# Design review: a 64-residue minibinder against a DUF1257 domain-containing protein

The target is a DUF1257 domain-containing protein from Candidatus Bathyarchaeota archaeon.

Target sequence: MSHYSIYKTKVGNINAELLKQAIASLAREIGAEVVTAVFSWGDQKHDVLTGLKTANLPRGIGFGVDKDGTLTVHGDAYGQHEEFNRIQTLAQNYIKAYKVAQNARALNPRAKMQMTVRQKEVLLEVVI

Starting binder: DDDDDDDDDDFVSFVLSTIRAAIAARRRAGSATSLRIVVRIDGGGIEIYFFNDNGDDAFVARRR

Backbone model:
Amino acid sequence: MSHYSIYKTKVGNINAELLKQAIASLAREIGAEVVTAVFSWGDQKHDVLTGLKTANLPRGIGFGVDKDGTLTVHGDAYGQHEEFNRIQTLAQNYIKAYKVAQNARALNPRAKMQMTVRQKEVLLEVVI
Amino acid sequence: DDDDDDDDDDFVSFVLSTIRAAIAARRRAGSATSLRIVVRIDGGGIEIYFFNDNGDDAFVARRR
């Protein structure tokens, strides 16, 4: 049974470039592969704007931006629910932190910033 | 949906206004010391911690 879905999150005011940059940065933090296709049950391929693949998330998780500038999550969590949910929560939190960091740098270009990932949490450190 | 006053815009705005206020306060005081701000984001909300150079907590703000 296929469980492929696309759902709208509450993370808004993003665009494709910000999303791709944030996901690439998160991938480096957690050792994930950045992908542009994810798979549902039966190896059905679904193209995505960007996404992540890990050893514990072999079919991947995808991310997009809807017409309202809202983050969408794409994928099939069947057989990988725990990791899928962890990564989607982490990604949403990371994108929020990434938006803050981008805006904080605009406010103070000399600010030094570092992001740290802990399971599902994101820590953004800003030194002014 | 679109009518939800979701935590995304409130989250980002709250954090940015807090950072902006801290920057303005330091400029007004003429402070030469650095200010370290740690923003913790998880499923339960957001917490903002402020540290001076000594590592002492200077201010804590929390939002659901």

Every structure and outcome below is computed, read from a model's own judgement of the interface; nothing was measured.

## The site

The modelled site has two main surfaces. One is a target helix presenting N93, K96, A97, K99, V100, N103 and L107. The other is a target strand running from E121 to V127, with I128 just beyond it. Loop residue K10 lies at the margin.

The starting binder laid its helix 1 along the target helix, with F11 against K96, V12 against K99 and V100, and L16 against V100 and N103. Its strand 1 paired with the target strand: the backbones of I37, V39 and I41 hydrogen-bonded with those of V126, L124 and V122, and L35, in the loop before, did the same with I128. R36 and R40 formed salt bridges with E125 and E121. The binder's acidic N-terminal loop reached K10 through D4 and K99 through D8.

## The N-terminal loop and the start of strand 1

Carrying D8P + D9N + N54K + D57L, the complex with the target appears more stable in the model than the starting design, so this variant became the reference. D8 had made a salt bridge with K99 and a side-chain hydrogen bond to the backbone of G12. P8 gave up both but lay against K10, V11 and G12. N9 rested on N13 and hydrogen-bonded with K99, where D9 had made only slight contact with N13. Positions 54 and 57 were away from the target before and after. The new loop contacts may have compensated for the lost salt bridge, but the four mutations were not separated.

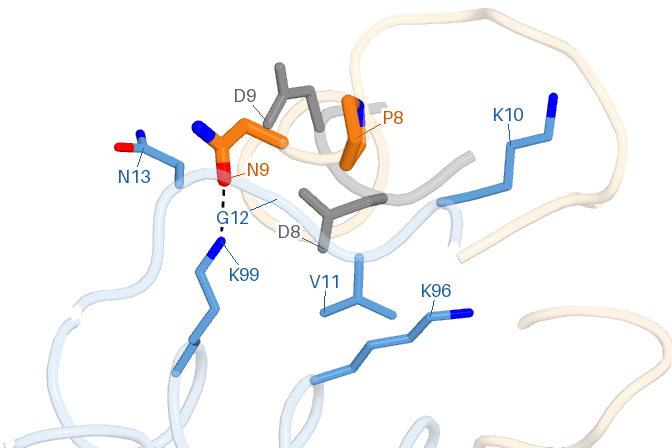
D8P and D9N in the binder's N-terminal loop, old side chains in gray and new ones in orange, near target residues K10, V11, G12, N13, K96 and K99 in blue. Dashes in these pictures mark polar contacts in a single prediction; the text follows the consensus of the predictions, so the two can differ.

The binder with P8A + I23Y is predicted to bind the target about as avidly as the reference, which therefore stayed in place. A8 kept contact with V11 only, losing K10 and G12, as expected of a smaller side chain. On helix 1, Y23 still lay against I128, as I23 had. Binder residue R26 lost a hydrogen bond to the I128 backbone, while L35 gained contact with the I128 side chain. These small losses and gains may have roughly cancelled.

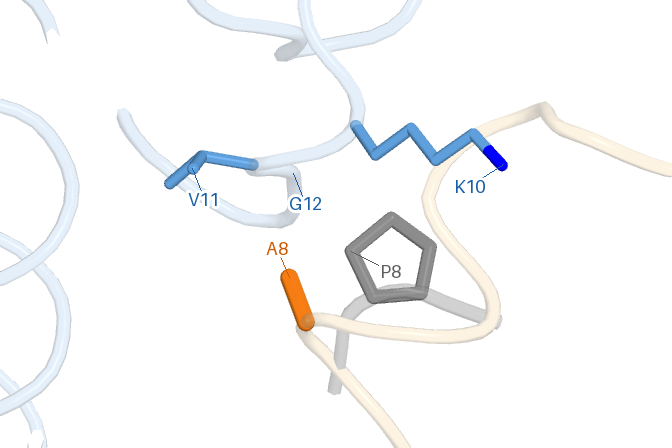
P8A in the N-terminal loop, near target residues K10, V11 and G12.

What I23Q + I37L does, basically, is boost predicted binding, and the variant became the new reference. Q23 made only light contact with N108 and I128, where I23 had sat firmly against I128. In strand 1, L37 kept the backbone hydrogen bond with V126 and added side-chain contact with that valine. P8 lost its contacts with V11 and G12, and R26 its bond to I128. Leucine and isoleucine are the same size but branch differently, so leucine may simply suit the space beside V126 better. The pair does not show which mutation mattered.

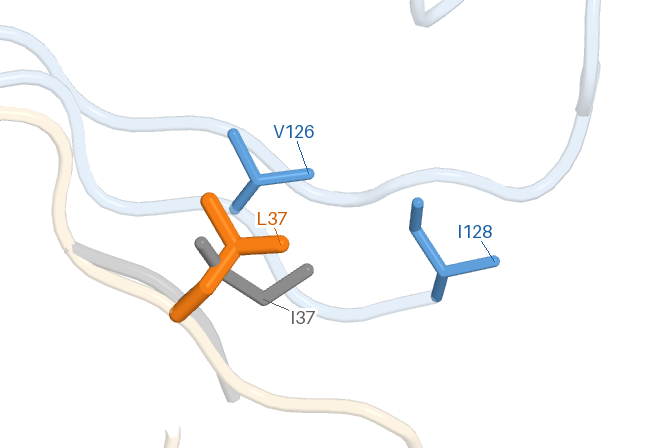
I37L in strand 1, near target residues V126 and I128.

## Helix 1 and the two ends of strand 1

Carrying R20D + L35F + I41T + G43N, the complex with the target appears much less stable than the reference in the model, and the variant was dropped. In the reference, I41 filled a space between N93, K96 and A97 while its backbone bonded with V122. L35 held I128 through its backbone, and R20 and G43 were only lightly involved, near L107 and N93. The model could not place this variant reliably, so its new contacts cannot be read. Threonine is smaller and more polar than isoleucine, which may have weakened the spot at 41, but three other mutations came with it.

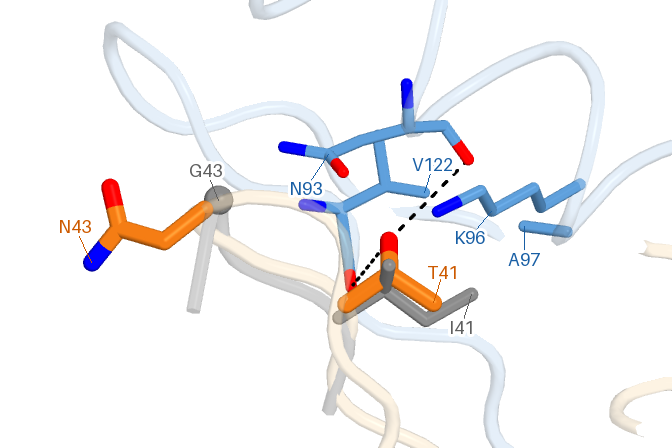
I41T and G43N at the far end of strand 1, near target residues N93, K96, A97 and V122.

The binder with V15A + S17R + S34P should bind the target more avidly than the reference, according to the model, and it took over as the reference. A15 stayed in contact with V100 despite its smaller side chain, and position 17 faced away from the target throughout. In the loop before strand 1, S34 had only grazed V127 and I128, whereas P34 sat squarely against V127. Elsewhere, P8 regained K10, N9 its hydrogen bond with K99, and V12 touched K96. Replacing a small polar serine with a greasier proline beside V127 is a plausible contributor, though not an isolated one.

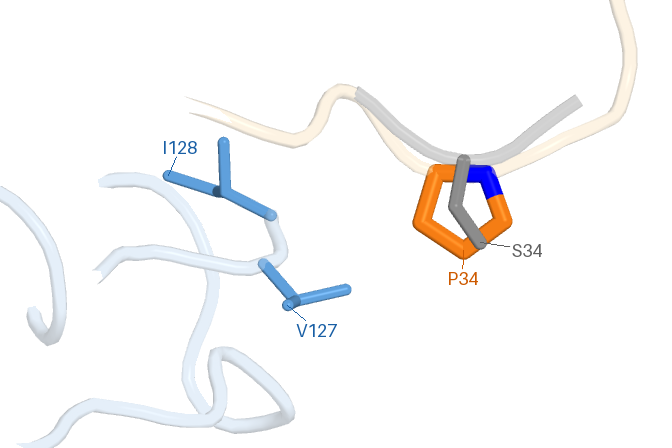
S34P in the loop before strand 1, near target residues V127 and I128.

What R20Q + Q23K + V39R does, basically, is sharply reduce predicted binding; the reference stayed. Before the change, R20 lay along L107, Q23 touched I128, and V39 bonded with L124 through its backbone. The model gave no trustworthy placement for the variant. A long, charged arginine at 39 may be a poor neighbor for greasy L124, but the other two mutations could also have contributed.

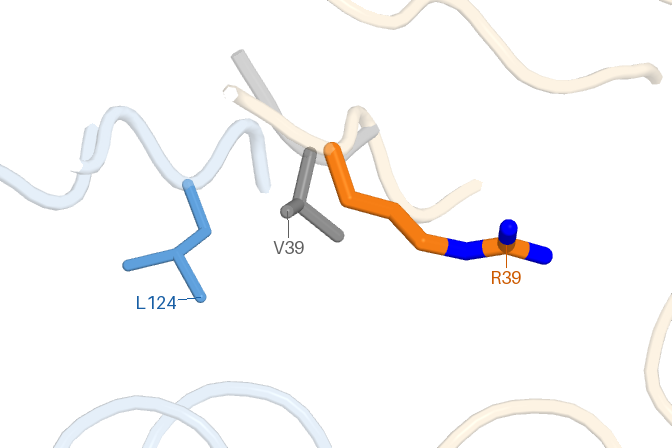
V39R in the middle of strand 1, near target residue L124.

## The charged edge and the helix face

Carrying V12Y + R36E + D42R, the complex with the target appears far less stable than the reference in the model, so the reference was kept. Y12 hydrogen-bonded to the G12 backbone through its side chain and touched N13, K96 and K99, but lost V100. R36 had paired with E125 and covered V127; E36 only brushed V126 and V127. R42 rested on E121, where D42 had placed a like charge. A likely cost is at 36, where a negative side chain replaced the positive partner of E125.

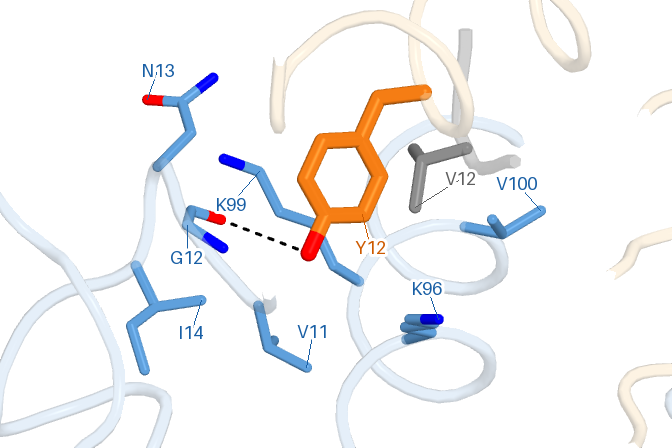
V12Y on helix 1, near target residues V11, G12, N13, I14, K96, K99 and V100.

The binder with L16Y + L37M + V39Q should bind the target far less avidly than the reference, by the model's estimate, and it was not carried forward. Yet no listed contact at these positions was lost. Y16 kept N103 and added L107, M37 kept V126 and added I128, and Q39 kept its backbone bond with L124 while its side chain also met that leucine. The contacts do not explain the fall.

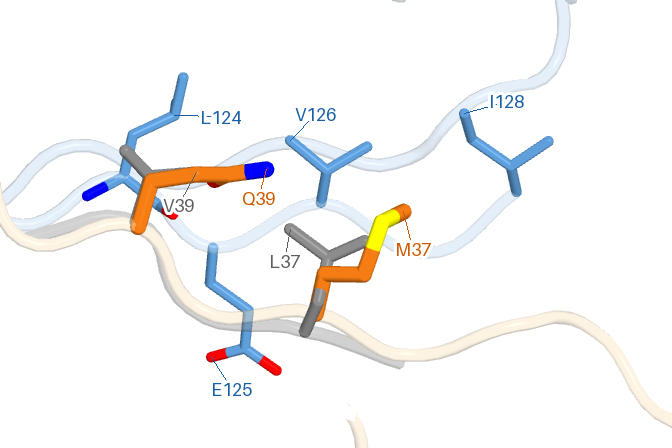
L37M and V39Q in strand 1, near target residues L124, E125, V126 and I128.

What T18E + E47T does, basically, is boost predicted binding, and this variant became the reference. Neither position touched the target before or after: 18 is on helix 1, and 47 is on strand 2. Contacts were in fact lost elsewhere, between P8 and K10, N9 and K99, and V12 and K96. The interface offers no explanation; an effect within the binder itself is possible but not shown.

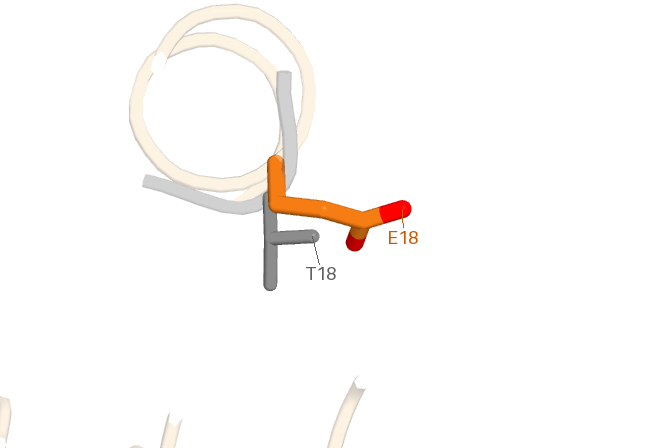
T18E on helix 1, with no target residue close enough to be drawn.

## Greasy positions along strand 1

Carrying L37I + I41M, the complex with the target appears less stable than the reference in the model, and the reference stood. I37 kept both its backbone bond and its side-chain contact with V126. M41 kept its bond with V122 and its place against N93, K96 and A97. V12 even regained K96, Q23 met I128 more firmly, and R36 recovered its salt bridge with E125. The contact pattern gives no reason for the decline, and either mutation could be responsible.

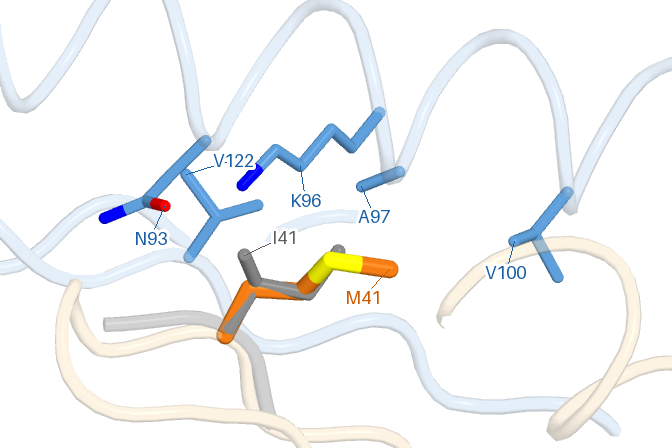
I41M in strand 1, near target residues N93, K96, A97, V100 and V122.

The binder with D10Q + L16W + P34F + I41V should bind the target far less avidly than the reference, the model predicts, so it was set aside. D10 had no target contact, and neither did Q10. W16 reached L107 as well as N103, F34 reached I128 as well as V127, and V41 kept all of I41's listed contacts. More contact did not mean a better prediction. The bulky aromatic rings at 16 and 34 may have crowded the fit, though the mutations were never tested apart.

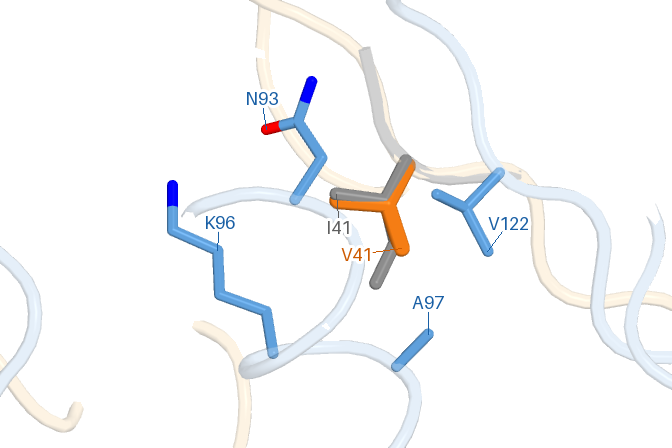
I41V in strand 1, near target residues N93, K96, A97 and V122.

What F11Y + I19V + R36N + V39F does, basically, is reduce predicted binding, leaving the reference unchanged. Y11 kept K96 and added V100, while V19 made the same faint contacts with L107 and I128 as I19. F39 spread over V100, L124 and V126 and kept its backbone bond. The visible loss was at 36, where R36 had covered V127 and N36 only skimmed V126 and V127. Asparagine is shorter and uncharged, which may account for part of the drop.

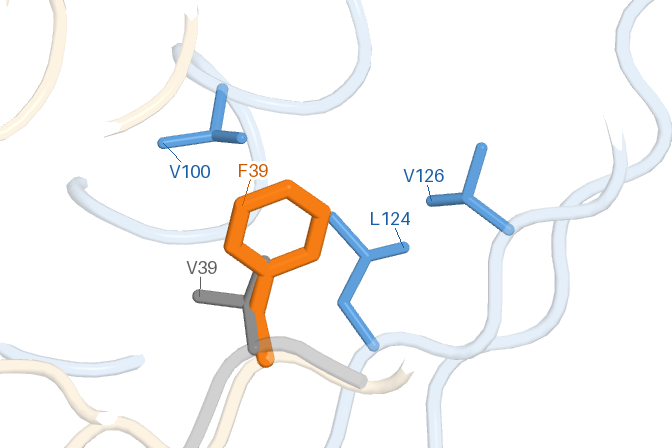
V39F in strand 1, near target residues V100, L124 and V126.

Carrying L37I + G43A, the complex with the target appears less stable than the reference in the model, and it was not adopted. I37 again held V126 by backbone and side chain, and A43 stayed as marginal to N93 as G43 had been. The N-terminal loop gained contacts, P8 with K10 and V11 and N9 with N13. The contacts do not explain the result, although it is consistent with a preference for leucine's shape at 37.

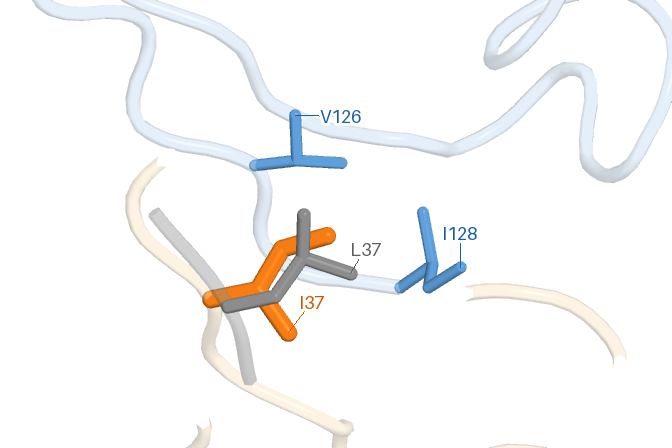
L37I in strand 1, near target residues V126 and I128.

## Charge, size and the strand's neighbors

The binder with D7E + I41E should bind the target far less avidly than the reference, in the model's view, and the reference remained. D7E kept the same charge at a loop position that never met the target. E41 kept its backbone bond with V122 and its contact with N93 and K96, but lost A97, and L35 came away from the I128 side chain. The likelier cause is 41, where a charged side chain replaced a greasy one.

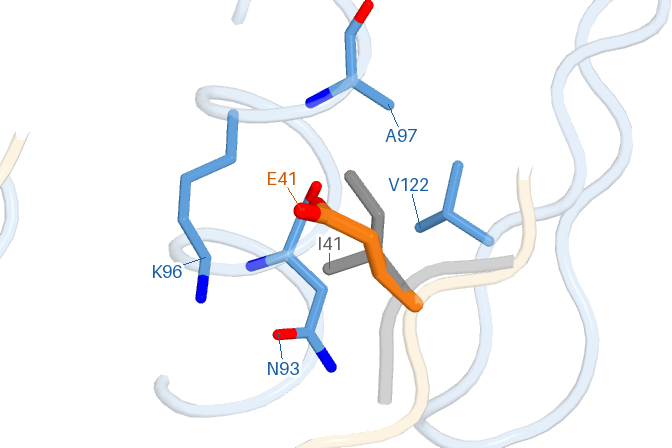
I41E in strand 1, near target residues N93, K96, A97 and V122.

What Q23F + P34S + V39M + R40Y does, basically, is sharply reduce predicted binding, so the variant was rejected. F23 gained firm contact with L107, N108 and I128, and M39 with V100, L124 and V126. R36 also regained its salt bridge with E125. Against that, S34 fell back to grazing V127 and I128, L37 lost its side-chain contact with V126, and Y40 touched E121 and L123 without R40's salt bridge to E121. Losing that positive charge is one plausible cost among several.

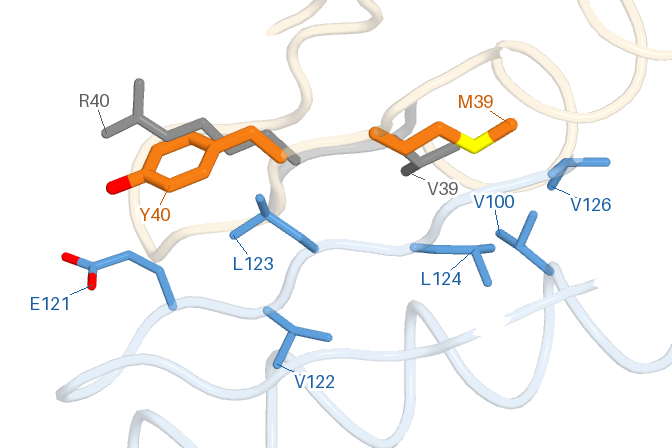
V39M and R40Y in strand 1, near target residues V100, E121, V122, L123, L124 and V126.

Carrying V12S + P34Y + L35M + I41K, the complex with the target appears far less stable than the reference in the model, and nothing was carried forward. In the reference, V12 sat against K99 and N103, P34 against V127, L35 against I128 and I41 against N93, K96 and A97. The variant had no dependable modelled placement, so its own contacts are unknown. A lysine at 41 would bring positive charge toward K96, a plausible problem, but not a proven one.

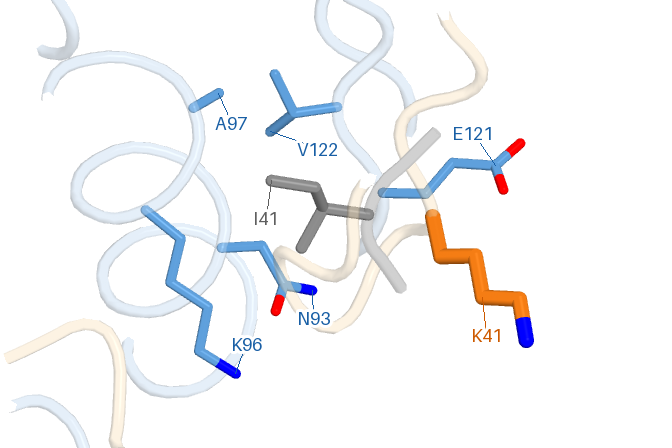
I41K, laid onto the earlier design's pose, near target residues N93, K96, A97, E121 and V122.

The binder with L35V + L37I + I41V should bind the target less avidly than the reference, the model suggests, so the reference held. V35 kept its backbone bond with I128 but lost the side-chain contact, while I37 and V41 kept theirs. The N-terminal loop gained contacts with V11, N13 and K99, but A15 lost V100. Valine's smaller side chain at 35 may explain part of the decline.

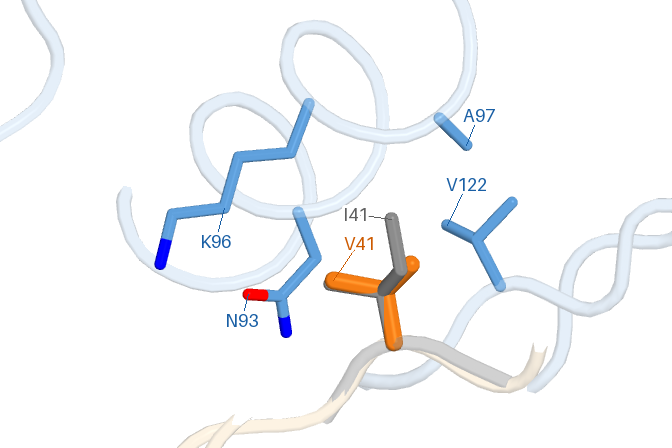
I41V in strand 1, near target residues N93, K96, A97 and V122.

## The finished interface

The best design was the variant that introduced T18E + E47T, on top of the earlier accepted mutations. It is predicted to bind far better than the starting design, and the model is confident in its placement.

Final binder: DDDDDDDPNDFVSFALREIRAAQAARRRAGSATPLRLVVRIDGGGITIYFFNDKGDLAFVARRR

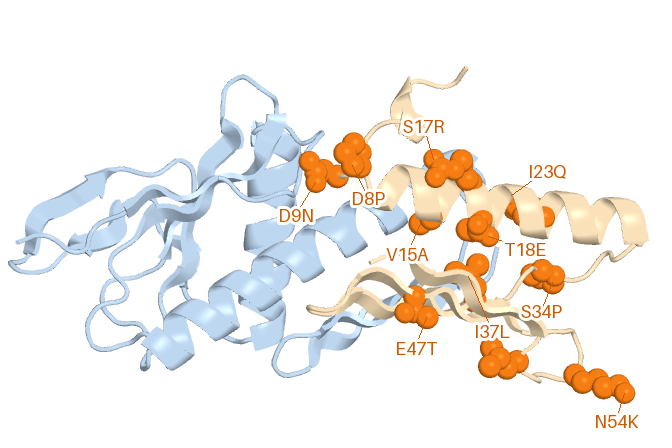
The whole final complex, target in pale blue and binder in pale orange, with side chains that differ from the start shown as orange spheres.

## What this target wants from a binder

The predictions favor a strand paired with target residues V122 to I128, backed by a helix on the K96 to L107 face. Along the strand, position 41 favors isoleucine: threonine, methionine, valine, glutamate and lysine all appeared in weaker variants, always with other mutations. Position 37 favors leucine over isoleucine beside V126, a pattern seen repeatedly but never in isolation. At 39, valine outlasted arginine, glutamine, phenylalanine and methionine, even when the replacement touched more of the target.

Positive side chains suit 36 and 40, which face E125 and E121. Every variant that replaced either was predicted to be weaker, again in company. D42 still sits near E121 with a like charge, and its only replacement came with two other mutations, so that position remains open.

Before the strand, proline at 34 and leucine at 35 are favored against V127 and I128. On the helix, the predictions favor a modest greasy residue at 16; tyrosine and tryptophan both came with large declines. Alanine is tolerated at 15, against V100.

Avoid charge at 41, acid at 36, and added bulk for its own sake. Extra contacts often accompanied weaker predictions, so contact alone is a poor guide here.